# Side-chain recognition between a minibinder and a DUF2508 family protein

The target is a DUF2508 family protein from Anaerotruncus colihominis.

Target sequence: MFKSRQKGKEHMNISTLECIHKLLKDKTEEINKKEREAQKLLYELQESDTADESLIKKQETIANAYEKYYIKLVRALNDFVDQDW

Starting binder sequence: SDDLAEALEKKLEKAKEAAKQDDNEDVGGVMEEFIEVLEQAIDIVKKAKKLVPDDDSAQKKLKGYMKVLMKILEALKD

Nothing here has been measured: all structures and all effects on binding are a model's predictions.

## 1. V37D + A75W

In the starting binder, which is the first baseline, Val37 of helix 2 rests against target Lys27. Ala75 of helix 3 touches target Lys72 and forms a backbone hydrogen bond with it.

Binding to the target, given V37D + A75W, is predicted to drop, and the baseline stands. The mutant cannot be placed reliably, so its contacts are unknown. A partly buried carboxylate or a crowded indole could each be responsible.

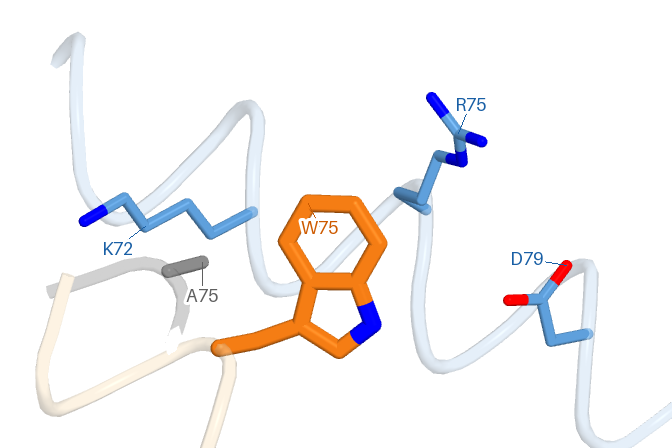
A75W beside target Lys72, Arg75 and Asp79, with the old side chain gray, the new one orange and target residues blue. These views use one predicted model apiece and draw its polar contacts as dashes; the text counts only contacts that most of the models share.

## 2. D26W + K60F

Binder Asp26, in helix 2, forms a salt bridge with target Lys58 and touches Ile62. Binder Lys60, in helix 3, has no lasting contact with the target.

Given D26W + K60F, the model expects essentially unaltered binding, and neither mutation is kept. Trp26 lies against target Lys58 and Ile62, while Phe60 finds no partner. Binder Val68 gains target Trp85, and binder Tyr65 loses target Phe80. The broad indole surface may compensate for the missing salt bridge.

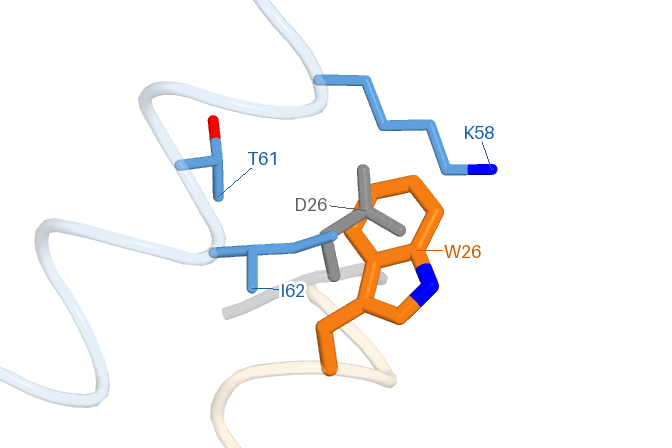
D26W with target Lys58, Thr61 and Ile62.

## 3. N24Y + L76V

Both positions lie in binder loops. Asn24 only grazes target Thr61, whereas Leu76 sits against target Tyr69.

The N24Y + L76V mutant is predicted to bind worse and is set aside. No dependable arrangement of the complex emerges, so contacts cannot explain the result, and either mutation could be the cause.

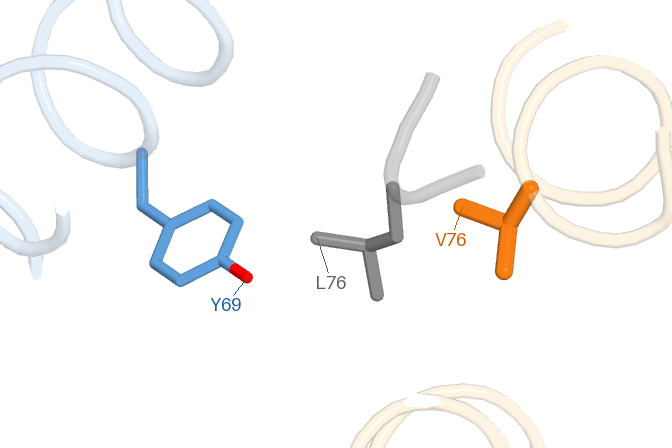
L76V near target Tyr69, with the mutant laid onto the baseline's pose.

## 4. F34M + K60E

Binder Phe34 projects from helix 2 toward target Ile31, Tyr69 and Leu73. Binder Lys60 has no steady partner.

Predicted binding, given F34M + K60E, stays about level, and the baseline is unchanged. Met34 retains only target Leu73, and Glu60 remains unengaged. A flexible hydrophobic chain seems able to stand in for the ring, though with no evident advantage.

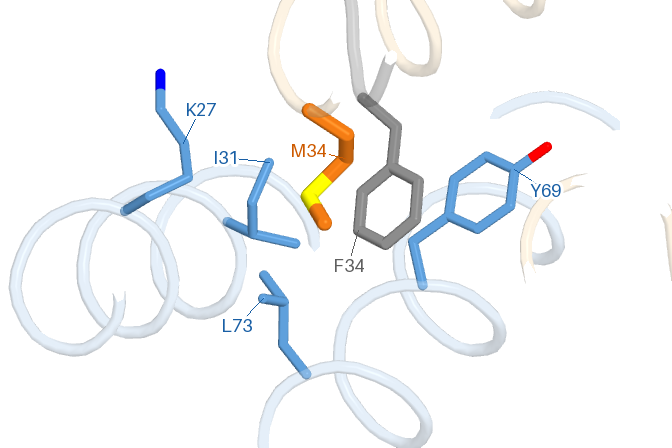
F34M with target Lys27, Ile31, Tyr69 and Leu73.

## 5. V68I

Val68, in the binder's helix 3, meets target Phe80. Isoleucine preserves its β-branch and adds a carbon.

Given V68I, binding is expected to be much the same, so valine stays. Ile68 keeps target Phe80 and also reaches Gln83. Extra hydrocarbon against a polar residue probably offers little hydrophobic return.

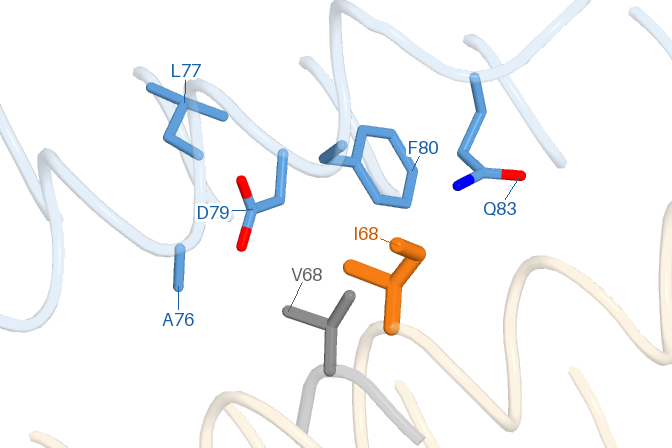
V68I with target Ala76, Leu77, Asp79, Phe80 and Gln83.

## 6. N24L + A58T

The binder's loop residue Asn24 brushes target Thr61, and Ala58 of helix 3 is in similarly faint contact with target Asn13.

The N24L + A58T mutant is computed to bind about as well as the baseline and is not adopted. Leu24 settles against Thr61, Thr58 skims target Ile14, and the binder shifts. Binder Ala19 now touches target Leu55 and makes a backbone hydrogen bond with Lys58, while target Tyr69 exchanges binder Leu76 for Val27. These changes may simply cancel.

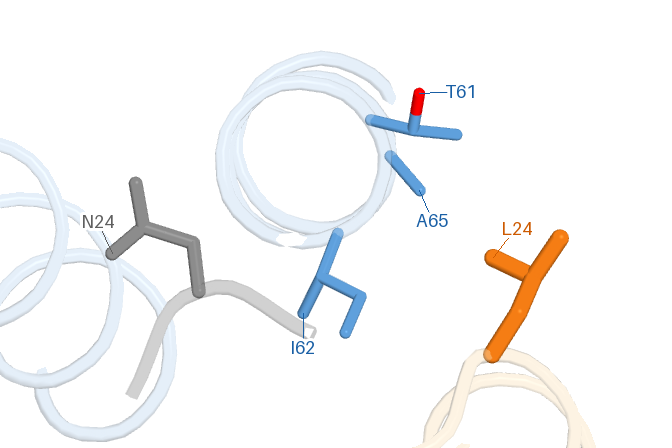
N24L with target Thr61, Ile62 and Ala65, with the old binder laid onto the new pose.

## 7. P53F + D56Q

In the loop between binder helices 2 and 3, Pro53 rests against target Lys9, which Asp56 only just reaches.

Modelled binding, given P53F + D56Q, holds roughly steady, and the baseline remains. Neither new side chain keeps a persistent contact, although binder Val52 picks up target Asn13. The proline's contact with Lys9 appears to be minor or easily replaced.

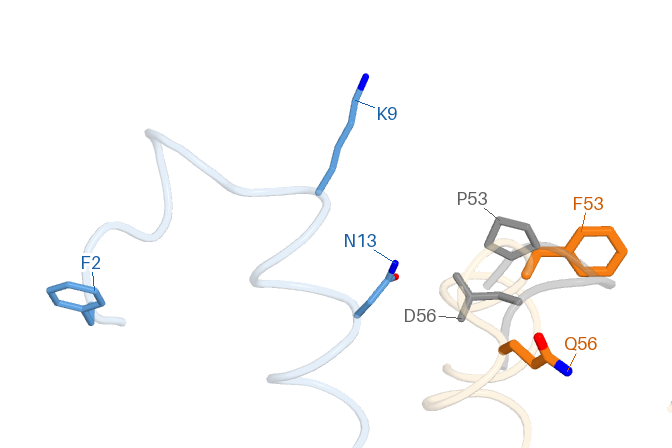
P53F + D56Q with target Phe2, Lys9 and Asn13.

## 8. V30I + A58M

Binder Val30, in helix 2, sits among target Ala65, Tyr66 and Tyr69. Binder Ala58 lies at the edge of contact with target Asn13.

Given V30I + A58M, the model expects little change in binding, and the pair is not retained. Ile30 holds Tyr66 and Tyr69 but loses Ala65, and Met58 makes fuller contact with Asn13. Either both mutations matter little or their effects offset each other.

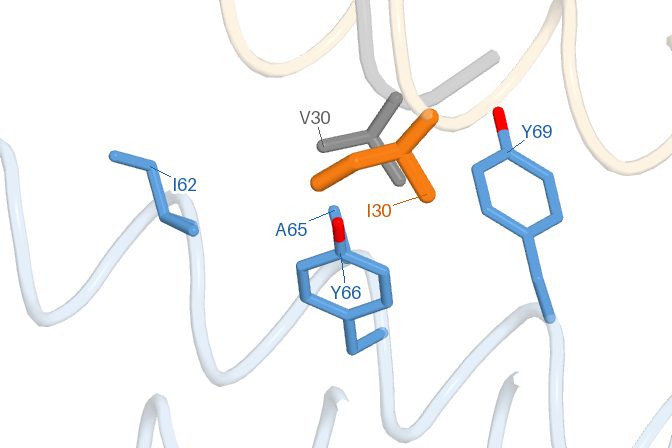
V30I with target Ile62, Ala65, Tyr66 and Tyr69.

## 9. V30I + L76I

The same mutation of binder Val30, beside target Ala65, Tyr66 and Tyr69, is now paired with one at Leu76, which meets Tyr69 from the binder's terminal loop.

The V30I + L76I mutant is predicted to bind better and becomes the baseline. Ile30 contacts target Tyr66 and Tyr69, and Ile76 also contacts Tyr69. No new partner accounts for the gain, but the isoleucines may fit more closely around that ring. Comparison with mutant 8 hints at a role for L76I, although neither mutation is tested alone.

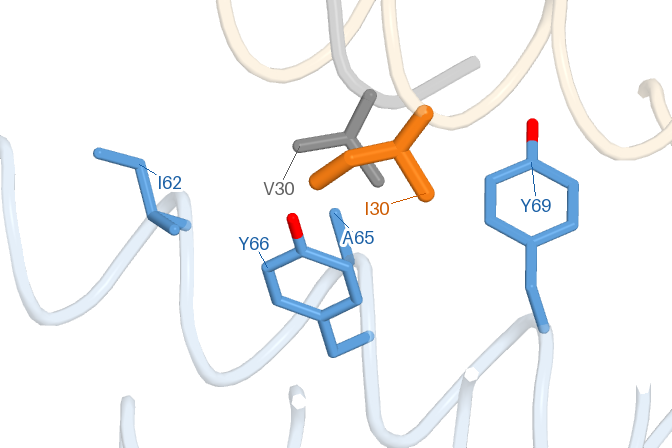
V30I among target Ile62, Ala65, Tyr66 and Tyr69.

## 10. K61D

Binder Lys61, in helix 3, lies against target Trp85. Aspartate shortens the side chain and reverses its charge.

Binding, given K61D, is predicted to fall, so lysine is kept. Asp61 leaves Trp85 and instead touches and hydrogen-bonds to target Asn13. That bond apparently does not repay the lost contact between a long cationic chain and an aromatic residue. Negative charge may also be unwelcome near the target's acidic C-terminus.

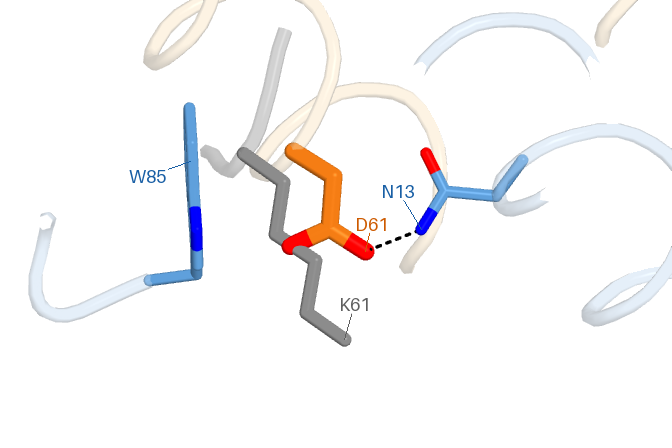
K61D with target Asn13 and Trp85.

## 11. Y65S

Tyr65, in binder helix 3, spreads across target Thr16, Leu17, Ile20, Phe80 and Trp85.

Given Y65S, the model expects binding that is about unaltered, and the baseline keeps its tyrosine. Ser65 retains only Phe80, while binder Ile44 gains target Ile20. This may partly compensate, but the contacts do not fully explain the tolerance. A side chain with many neighbors need not be indispensable.

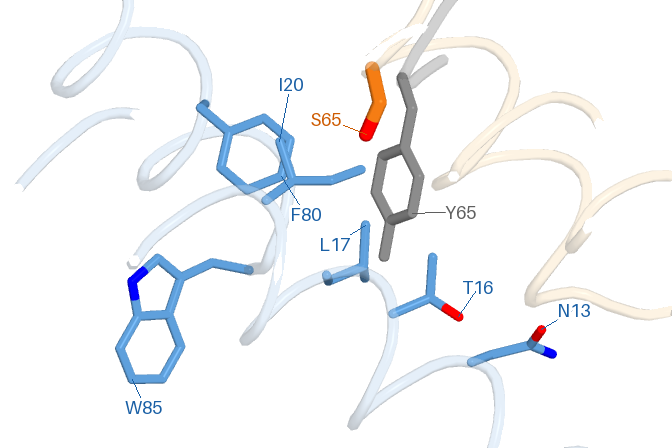
Y65S with target Asn13, Thr16, Leu17, Ile20, Phe80 and Trp85.

## 12. I30V + V37M

Binder Ile30, against target Tyr66 and Tyr69, reverts to valine. Further along helix 2, Val37 touches target Leu23 and Lys27.

The I30V + V37M mutant is predicted to bind about the same and is not carried forward. Val30 adds target Ala65, and Met37 trades target Leu23 for Ile31. The binder shifts: among other changes, its Glu33 gains a hydrogen bond to target Tyr66, while its Ala41 and Leu51 lose target Ile20 and Met12, respectively. Isoleucine at position 30 seems dispensable, at least alongside Met37.

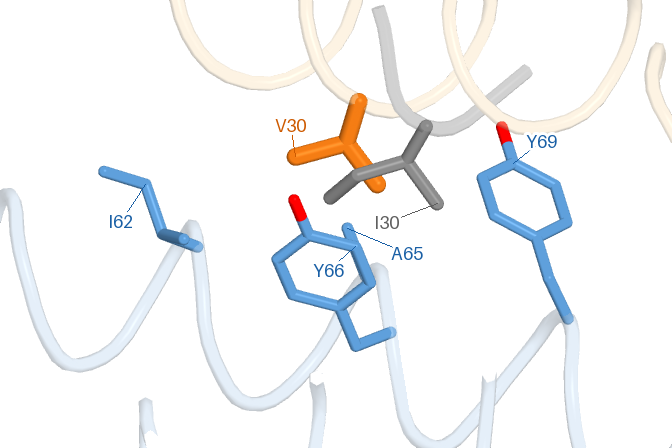
I30V with target Ile62, Ala65, Tyr66 and Tyr69.

## 13. L51G + A58S

Binder Leu51, late in helix 2, contacts target Met12, and binder Ala58 grazes target Asn13.

Computed binding, given L51G + A58S, stays near the baseline, which is retained. Gly51 only brushes Asn13, and Ser58 has no stable partner. The binder moves, bringing its Ile44 and Val45 onto target Ile20 in place of Ala41 and breaking the salt bridge from its Asp56 to target Lys9. Repacking may offset the loss of the Met12 contact.

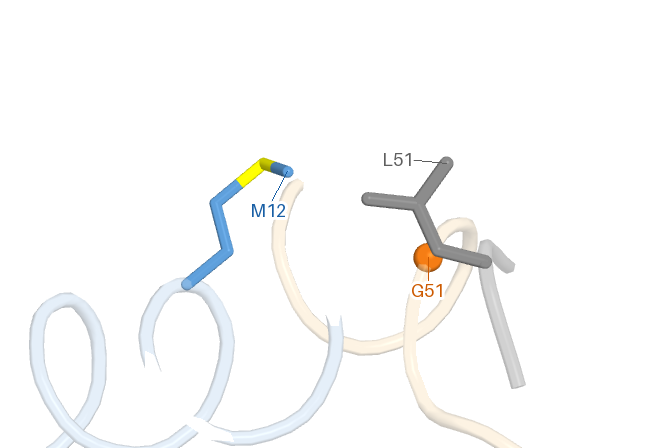
L51G with target Met12.

## 14. F34W

In the current baseline, binder Phe34 sits against target Tyr69, Lys72 and Leu73. Tryptophan enlarges the aromatic group.

Given F34W, the model expects diminished binding, and phenylalanine stays. Trp34 keeps Tyr69 and Leu73 and exchanges Lys72 for target Ile31. Contacts appear elsewhere, including near the binder's C-terminus, but binder Ala41 loses target Ile20 and binder Asp56 loses its salt bridge to target Lys9. Since methionine is tolerated in mutant 4, the likely difficulty is the rigid bulk of the indole.

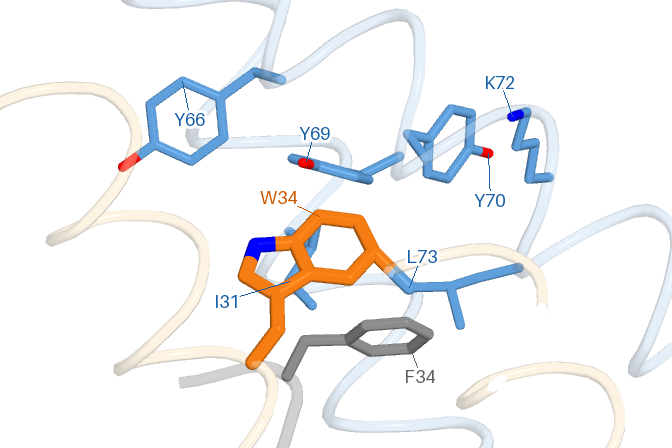
F34W with target Ile31, Tyr66, Tyr69, Tyr70, Lys72 and Leu73.

## 15. F34N

Binder Phe34, with its contacts to target Tyr69, Lys72 and Leu73, is here replaced by a small polar amide.

The F34N mutant is predicted to bind worse and is dropped. Asn34 reaches only Tyr69. Binder Tyr65 also loses target Ile20, and binder Lys71 loses its salt bridge to target Asp79. Together, the substitutions at position 34 suggest a site that suits a hydrophobic group about the size of phenylalanine or methionine.

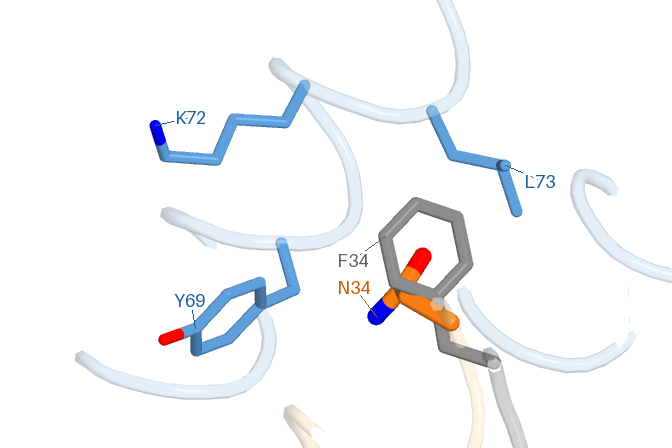
F34N with target Tyr69, Lys72 and Leu73.

## 16. M31Y + G64I

Binder Met31, in helix 2, leans on target Tyr69. Gly64, in helix 3, scarcely reaches target Trp85.

Binding, given M31Y + G64I, is predicted to decline, leaving the baseline in place. Tyr31 still meets Tyr69, and Ile64 contacts target Gln83. Target Ile20 passes from binder Ala41 to Ile44 and Val45, and the salt bridge from binder Asp56 to target Lys9 opens. Added bulk at either site may disturb the seating of the helices.

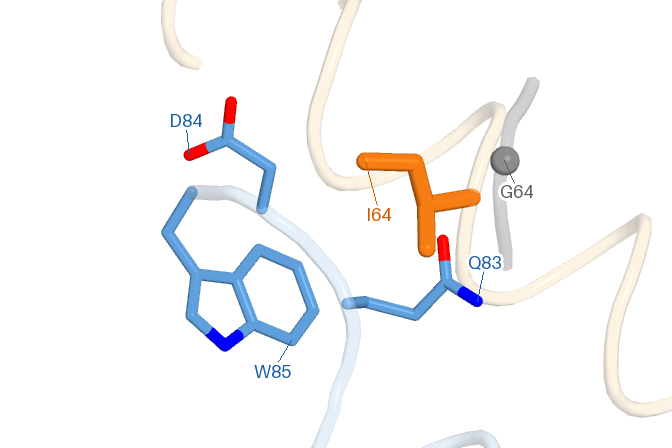
G64I with target Gln83, Asp84 and Trp85.

## 17. D26L

Binder Asp26 pairs with the charge of target Lys58 and touches Ile62. Leucine has a similar branching pattern but is nonpolar.

Given D26L, the model expects weaker binding, so aspartate is retained. Leu26 keeps Ile62 but no longer engages Lys58. Tryptophan in mutant 2 also lacks the salt bridge, yet still lies against that lysine. This suggests that some interaction with Lys58 matters, whether by charge or by surface contact.

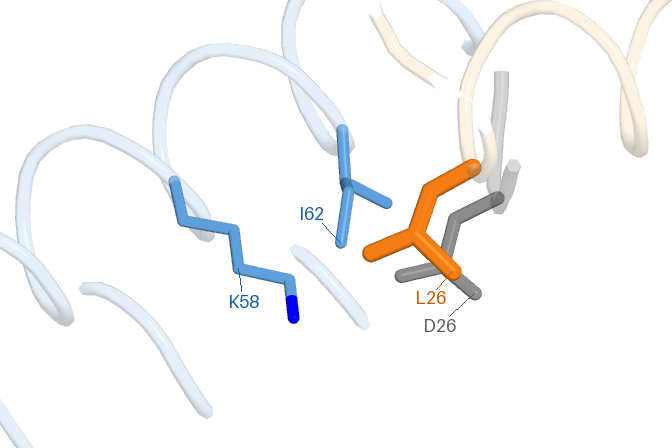
D26L with target Lys58 and Ile62.

## 18. A41I

Binder Ala41, in helix 2, presents its methyl group to target Ile20. Isoleucine puts a larger, branched hydrocarbon in its place.

The A41I mutant is predicted to bind far better and becomes the baseline. Ile41 keeps Ile20 and extends to target Leu24 and Phe80. Binder Tyr65 leaves target Trp85 for Gln83 and a hydrogen bond with Asp84, and binder Lys77 gains a backbone hydrogen bond to target Lys68. The gain belongs to this single mutation, which probably fills a hydrophobic hollow that alanine leaves partly empty.

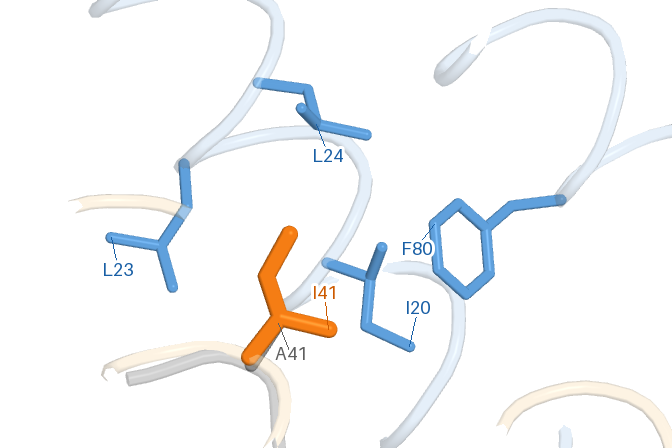
A41I with target Ile20, Leu23, Leu24 and Phe80.

## 19. I44T

Binder Ile44, a helical turn beyond Ile41, touches target Cys19. Threonine is also β-branched, but smaller and more polar.

Predicted binding, given I44T, stays about level, and the mutation is not kept. Thr44 contacts target Leu23, which binder Val37 and Gln40 release. Binder Glu33 moves away from the like charge of target Glu30 and hydrogen-bonds to Tyr66. Such adjustments may balance the reduced hydrophobic surface.

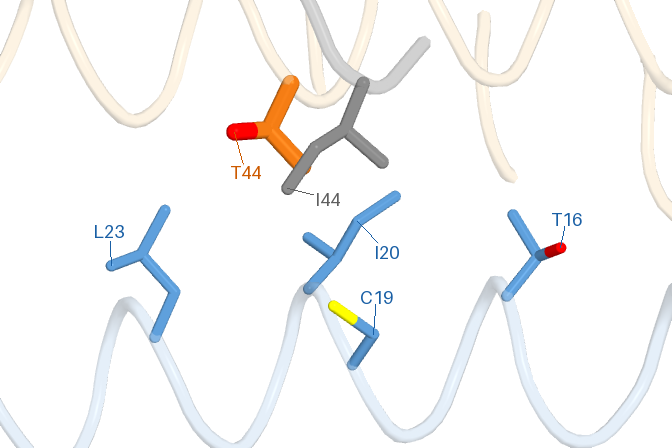
I44T with target Thr16, Cys19, Ile20 and Leu23.

## What the target wants from a binder

The best design is mutant 18, which carries V30I + A41I + L76I. It is predicted to bind far better than the starting binder, and its interface is modelled with confidence.

Final binder sequence: SDDLAEALEKKLEKAKEAAKQDDNEDVGGIMEEFIEVLEQIIDIVKKAKKLVPDDDSAQKKLKGYMKVLMKILEAIKD

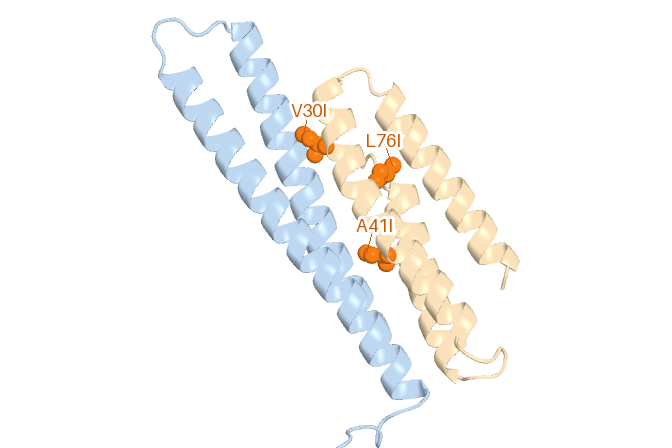
The whole final complex, with the target pale blue, the binder pale orange and the side chains that differ from the start as orange spheres.

The predictions favor a fitted hydrophobic face along binder helices 2 and 3. The clearest preference is for isoleucine over alanine at position 41, opposite target Ile20, Leu24 and Phe80. Binder position 34 suits phenylalanine, and apparently methionine, against target Leu73. Around target Tyr69, the favored arrangement has binder Ile30 and Ile76 together, with Met31 alongside. On helix 3, Val68 and Ile72 cover target Phe80 and Ala76, respectively.

Toward the edges, the predictions favor keeping binder Asp26 engaged with target Lys58, and keeping binder Lys61, which in the final complex forms a salt bridge with target Asp84. Binder positions 44, 51, 58, 60 and 65 accept the substitutions tried without clear gain.

The changes to avoid, as modelled, are an oversized or small polar residue at binder position 34, aspartate at 61, and a residue at 26 that abandons target Lys58. V37D + A75W, N24Y + L76V and M31Y + G64I are disfavored as pairs. Added bulk is predicted to help most where a small side chain faces hydrophobic target surface that it cannot yet reach.